A histidine on a beta strand, followed by an isoleucine and a lysine, marks the site we are looking at. Our target is the sporulation protein YabP from a Bacillota bacterium, possibly just one domain of it, and our binder is a nanobody of 125 residues. The structures here are models, so take every effect on binding as a prediction and not a measurement.

Here is the target: MLDDRKRVSTPFQHKLTITEREAVVVDGVNNVESFDDQEVILETTSGMLILHGREFHIKQLNLDQGNLIIEGYVMGLEYAEEMGKKARGFLERLFK

Here is the starting nanobody, numbered sequentially along the chain: QVQLVESGGGSVQAGGSLRLSCAASGSTSGVLLLGWFRQAPGKEREGVAALEPLFGKTYYANSVKGRFTVSLDNAKNTVYLQMNSLKPEDTALYYCAASTELSASPLSPSLYAYWGQGTQVTVSA

Modelled complex:
């Protein structure tokens, strides 16, 4: 099969290794939600991961093993909450 | 280890159509790009069209936009190039290629590690 987007996720530990801000190895990847040369959005076993940078290049993707290798210059990263949960939590904390 | 076998080449008059096929076999689960390239005598190999199996996104050289369509039949592990409104300048040896990488330059031959033997397309005036 040449389209592996709907593979069953594996229970691998999520790990992110960034070497010299130029090489990124990600374990525990369930899916690549989107990819371009400035932004990568991943579904991981520990949540949604957003990588920001430039000249991103996927060197290898193995969804059976939950492994992704990216080259490119890393400028930032964040783990994102779902929009509805964040909005609800904000309203619940709001009293000033 | 990805093996690629092209078929469907031949001779056609200008304005005609051909459909090229490329059967992929072996360890195809890591393939992130499938591409069609062509090379005319005395010229460098150039990208024609490419497709991302993961996202379904397609790419075309400006010289073929609107005339050529790349598509994938996942069940058969086969990629197609539908070539319509053919011109004599489309005459070339056409290659199927596969890459286990994905970059912003999907029509660059250097990105592709696996290549078929090629199928000849000849378009007469």
């Amino acid at each position: 099969m040449l389209d592996d987007r709907k593979r069953v996720s594996t229970p691998f530990q999520h790990k992110l290794t960034i070497t010299e801000r130029e090489a990124v190895v990600v374990d525990g990847v369930n899916n690549v939600e989107s990819f371009d040369d400035q932004e990568v959005i991943l579904e991981t076993t520990s949540g949604m991961l957003i990588l920001h940078g430039r000249e991103f290049h996927i060197k290898q993707l193995n969804l059976d093993q939950g492994n992704l290798i990216i080259e490119g210059y890393v400028m930032g990263l964040e783990y994102a909450e779902e929009m509805g949960k964040k909005a609800r939590g904000f309203l619940e904390r709001l009293f000033k | 280890q990805v093996q690629l076998v092209e078929s469907g080449g031949g001779s056609v008059q200008a304005g005609g159509s051909l459909r090229l096929s490329c059967a992929a076999s072996g360890s195809t689960s890591g393939v992130l790009l499938l591409g069609w390239f062509r090379q005319a005598p005395g010229k460098e190999r150039e990208g024609v069209a490419a497709l991302e199996p993961l996202f379904g996104k397609t790419y075309y050289a400006n010289s073929v936009k609107g005339r050529f369509t790349v598509s994938l039949d996942n069940a058969k592990n086969t990629v197609y190039l539908q070539m319509n409104s053919l011109k004599p300048e489309d005459t070339a040896l056409y290659y199927c290629a596969a890459s286990t990488e994905l970059s912003a330059s999907p029509l660059s031959p250097s990105l592709y590690a696996y290549w078929g033997q090629g199928t000849q397309v000849t378009v007469s005036a």

That histidine is H57. The binder's CDR3 meets it through E101 and S103, and E101 also forms a salt bridge with target K59. Between them, L102 packs against target F35 and I58 and makes a backbone hydrogen bond with I58. From CDR1, L32 touches target I58 and L61, while F55 in CDR2 lies against target V32, S34 and F35. Each trial makes one change to the best design so far, which we call the parent.

## Trial 1: L111Q

We begin in CDR3 with L111Q, and the predicted effect is strongly negative. The leucine only grazes target H57, yet with polar glutamine there the model finds no reliable pose. So light a contact hardly explains this; perhaps the leucine helps hold the loop in shape.

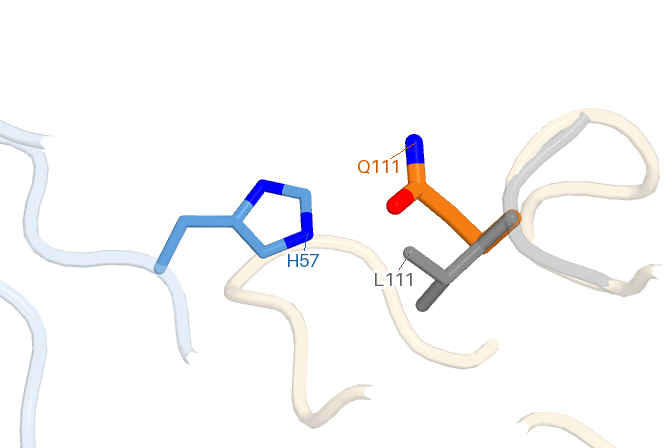
L111Q beside target H57, with the variant laid onto the parent's pose, the old side chain gray, the new one orange and the target blue. Dashes in these pictures mark polar contacts in a single prediction; a bond that most other predictions lack is treated as absent in the text.

## Trial 2: L111G

L111G, at the same position, is expected to reduce affinity sharply. The glancing contact with target H57 again gives way to an uncertain pose. Glycine adds no polar group, which suggests that losing the leucine is itself the problem.

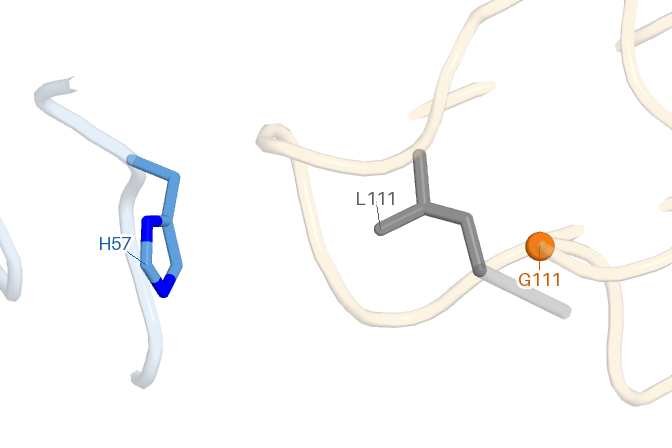
L111G, shown with target H57.

## Trial 3: L34F

Moving to CDR1, L34F leaves predicted affinity about where it is. Neither leucine nor phenylalanine keeps a steady contact with the target, so the larger ring seems tolerated but has nothing to offer. We keep the starting design.

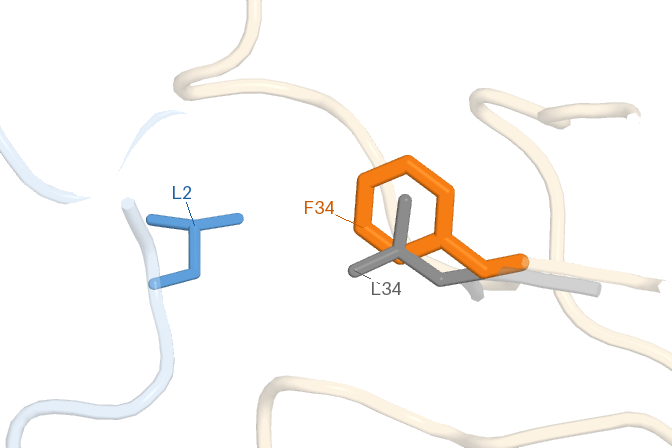
L34F, shown with target L2.

## Trial 4: S105K

Back in CDR3, S105K is computed to be favorable. Neither the serine nor the lysine is in steady touch with the target, so contacts do not explain the gain. Added positive charge might suit the site's acidic residues, such as D36 and D37, but that is conjecture. The parent now carries K105.

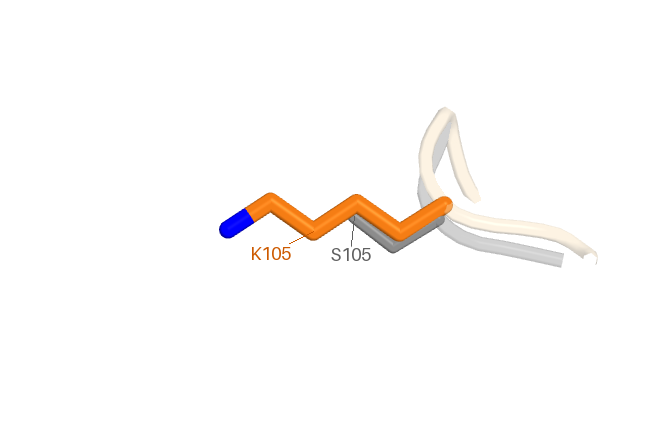
S105K, with no target residue near enough to draw.

## Trial 5: S103I

For S103I, also in CDR3, the predicted effect is negative and large. Serine fits against target H57, whereas the isoleucine variant has no dependable pose. A bulkier, branched side chain may crowd the spot where the loop meets the strand.

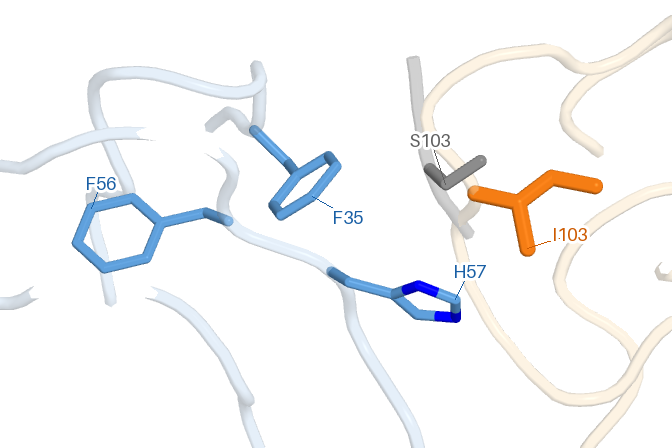
S103I with target F35, F56 and H57, the variant laid onto the parent's pose.

## Trial 6: P106R

P106R, further along CDR3, is expected to enhance affinity greatly. Proline has no lasting target contact, while arginine just reaches F35. Over in CDR2, binder L54 also begins to pack against target V32. Removing proline's backbone constraint may let the binder settle differently, or the added charge may help; this trial cannot separate the two. R106 joins K105 in the parent.

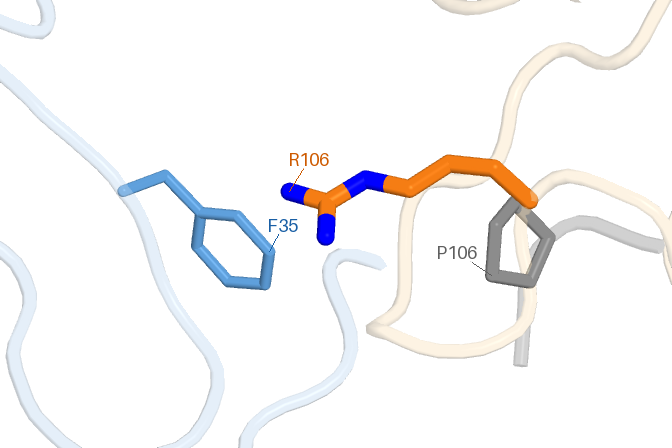
P106R, shown with target F35.

## Trial 7: S29K

With S29K in CDR1, the predicted effect is essentially neutral. Serine brushes M1 and D4 at the target's N-terminus, and lysine instead forms a salt bridge with target D64. An exposed ion pair often barely repays the cost of shedding water, which may be the case here. The parent keeps its serine.

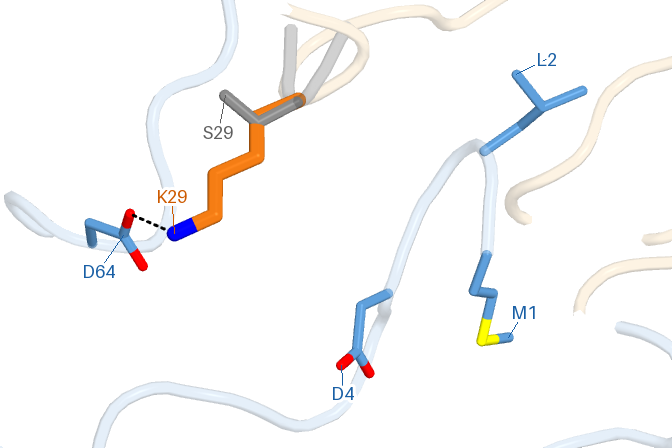
S29K, shown with target M1, L2, D4 and D64.

## Trial 8: L111Q

Now L111Q returns, in a parent carrying K105 and R106, and is computed to be highly unfavorable. Where leucine skims target H57, glutamine holds no steady contact. The apparent need for leucine thus survives both changes to the loop.

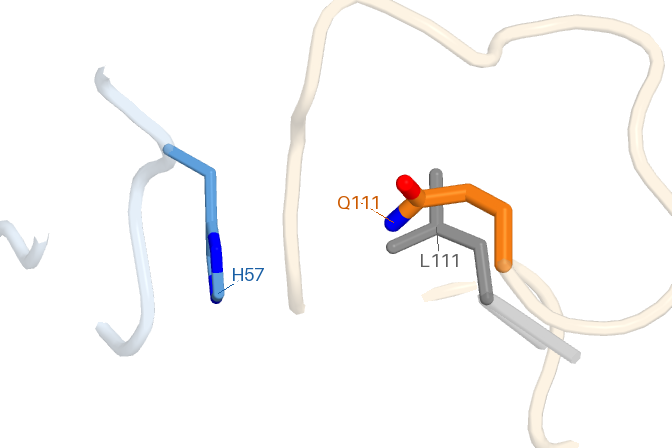
L111Q in the current parent, shown with target H57.

## Trial 9: L102V

L102V shortens a CDR3 side chain and is expected to reduce affinity substantially. Valine retains the packing against target F35 and I58 and the backbone hydrogen bond with I58, so the partners alone do not account for the loss. Presumably leucine's extra reach fills this hydrophobic space more completely.

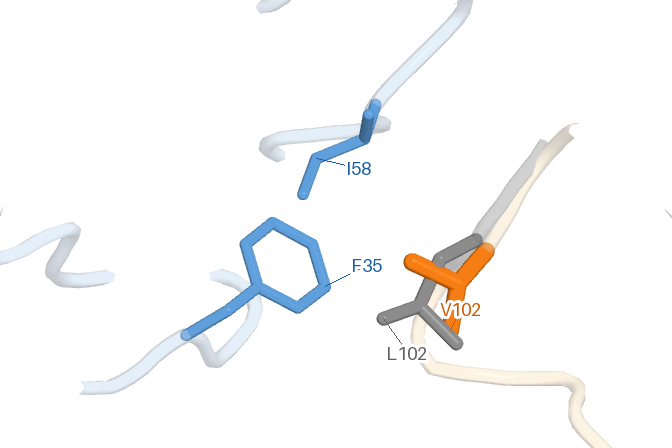
L102V, shown with target F35 and I58.

## Trial 10: L111P

The predicted effect of L111P in CDR3 is strongly negative. The faint contact with target H57 disappears, and binder E101 loses both its hydrogen bond and its packing with that histidine. Glutamine, glycine and proline all fare badly here, consistent with leucine supporting the loop that presents E101.

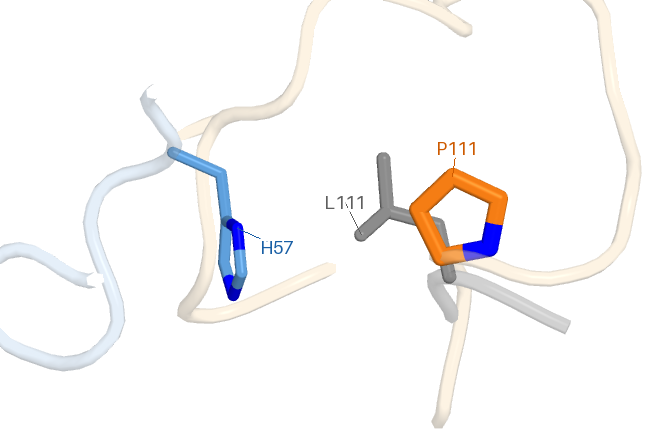
L111P, shown with target H57.

## Trial 11: F55L

Turning to CDR2, F55L makes no real difference to predicted affinity. In this parent, phenylalanine spans target V32, E33, S34 and F35; leucine reaches only E33 and S34. Meanwhile binder R106 gains a hydrogen bond to the F35 backbone, and E101 stops packing against H57. Gains and losses may cancel, and the parent stays as it is.

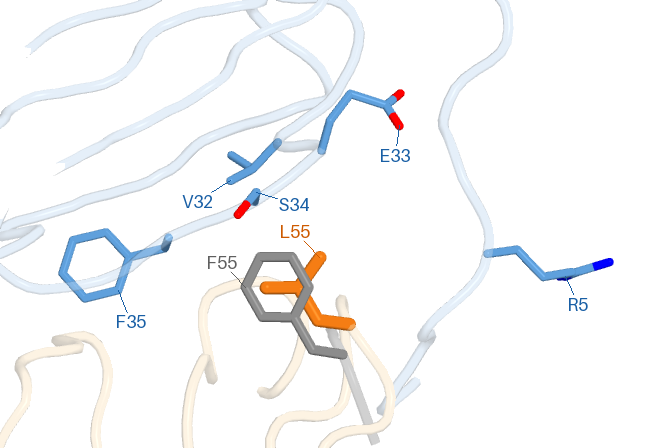
F55L, shown with target R5, V32, E33, S34 and F35.

## Trial 12: T100I

T100I in CDR3 is computed to be neither favorable nor unfavorable. Both residues only skim target I58, K59 and Q60. Trading a hydroxyl for more hydrocarbon seems to buy little when the side chain makes no closer contact, so threonine stays.

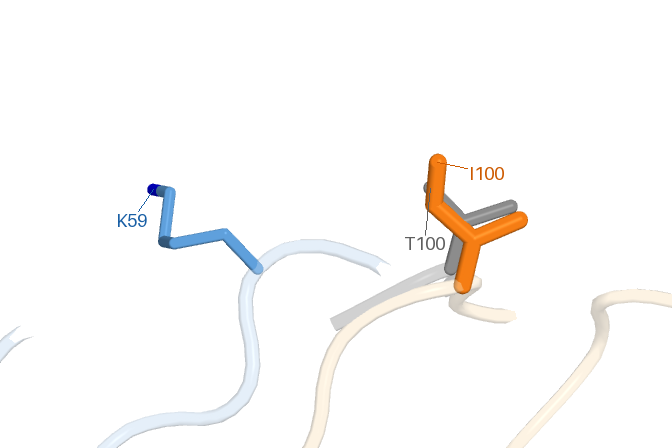
T100I, shown with target K59.

## Trial 13: E101R

E101R reverses a charge in CDR3 and is expected to reduce affinity severely. Glutamate packs against target H57 and K59, hydrogen bonding to the first and forming a salt bridge with the second. With arginine, the binder adopts a different pose, in which R101 packs and pairs with target E33. Repulsion from K59 plausibly drives the move, and the new salt bridge does not make up for what is lost.

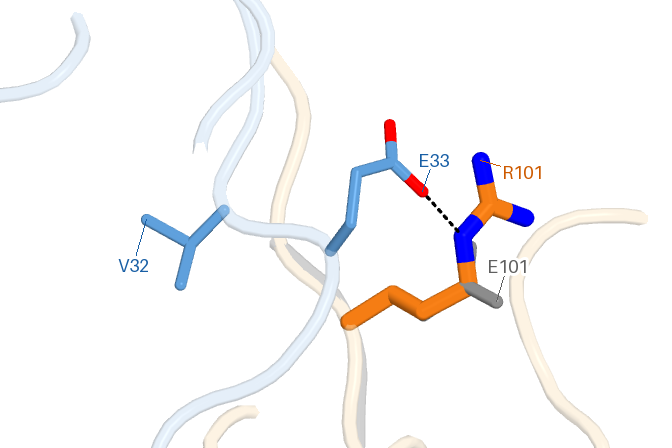
E101R with target V32 and E33, the parent laid onto the new pose.

## Trial 14: F55I

For F55I in CDR2, the predicted effect is positive. Isoleucine gives up the ring's contacts with target E33 and F35 but keeps V32 and S34, and neighboring binder L54 now reaches target L63. As with leucine at position 55, R106 gains its hydrogen bond to the F35 backbone and E101 loses its packing against H57, so those shifts alone cannot explain the gain. Keeping V32 and adding L63 is the likelier advantage. I55 enters the parent.

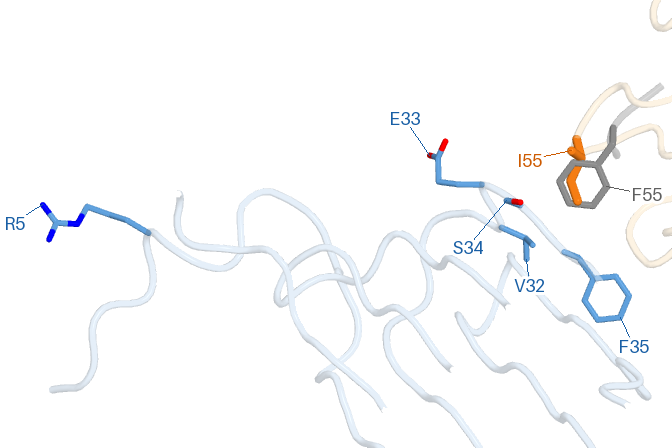
F55I, shown with target R5, V32, E33, S34 and F35.

## Trial 15: L32E

In CDR1, L32E is computed to be very unfavorable. Leucine rests on target I58 and L61, and with glutamate no convincing pose emerges. Those hydrophobic partners would offer a buried carboxylate nothing in return for its lost water.

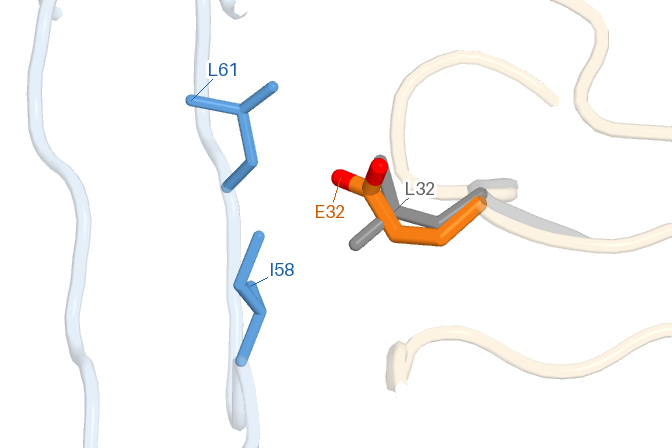
L32E with target I58 and L61, the variant laid onto the parent's pose.

## Trial 16: L32F

L32F keeps that position hydrophobic, and its predicted effect is heavily negative. Again the leucine's fit against target I58 and L61 gives way to a pose we cannot trust. Taken with the glutamate result, this suggests that the patch selects for size and shape as well as hydrophobicity.

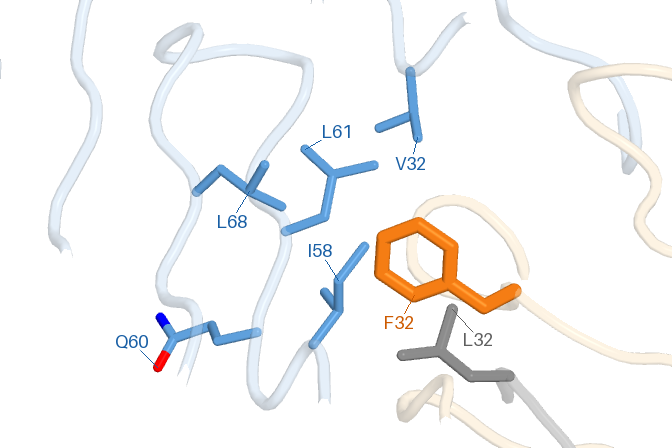
L32F, shown with target V32, I58, Q60, L61 and L68.

## Trial 17: L54F

L54F in CDR2 is expected to reduce affinity. Leucine packs against target V32 and L63. Phenylalanine keeps both, adds D4, R5, N31 and L61, and makes a backbone hydrogen bond to R5. These extra contacts do not explain a loss, though holding the target's possibly flexible N-terminus in place could carry a cost. The parent keeps L54.

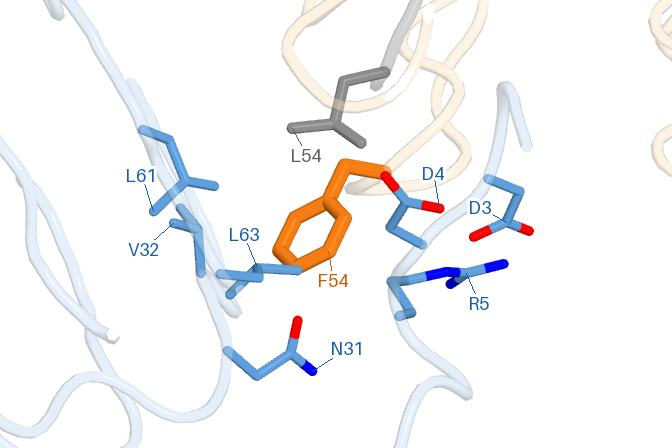
L54F, shown with target D3, D4, R5, N31, V32, L61 and L63.

## What this target wants

The best design overall comes from trial 14 and carries F55I, S105K and P106R. Its modeled interface is confident, and it is predicted to bind far better than the starting nanobody.

Here is its sequence: QVQLVESGGGSVQAGGSLRLSCAASGSTSGVLLLGWFRQAPGKEREGVAALEPLIGKTYYANSVKGRFTVSLDNAKNTVYLQMNSLKPEDTALYYCAASTELSAKRLSPSLYAYWGQGTQVTVSA

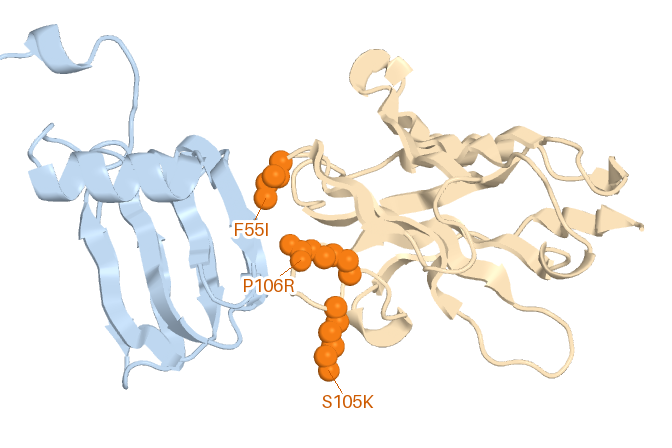
The whole final complex, with the target pale blue, the binder pale orange and the side chains that differ from the start as orange spheres.

The predictions favor a CDR3 that sits closely along the target strand bearing H57, I58 and K59. That means glutamate at binder position 101 for H57 and K59, leucine at 102 for F35 and I58 with its backbone bond to I58, and a small serine at 103 against H57. Further along, binder A104 rests against target D37. Lysine is favored at 105 despite having no steady contact, as is arginine at 106, which bonds to the F35 backbone. Leucine at 111 should stay, probably to support the loop.

Around that core, the models prefer medium-sized aliphatic side chains: binder L32 against target I58 and L61, L54 against V32 and L63, and I55 against V32 and S34. They argue against reversing the charge at 101, shortening 102, putting a bulky branched residue at 103, or replacing the leucine at 111. They also disfavor an acid at 32 and an aromatic ring at 32 or 54. On this target, a close fit appears to count for more than simply touching more residues.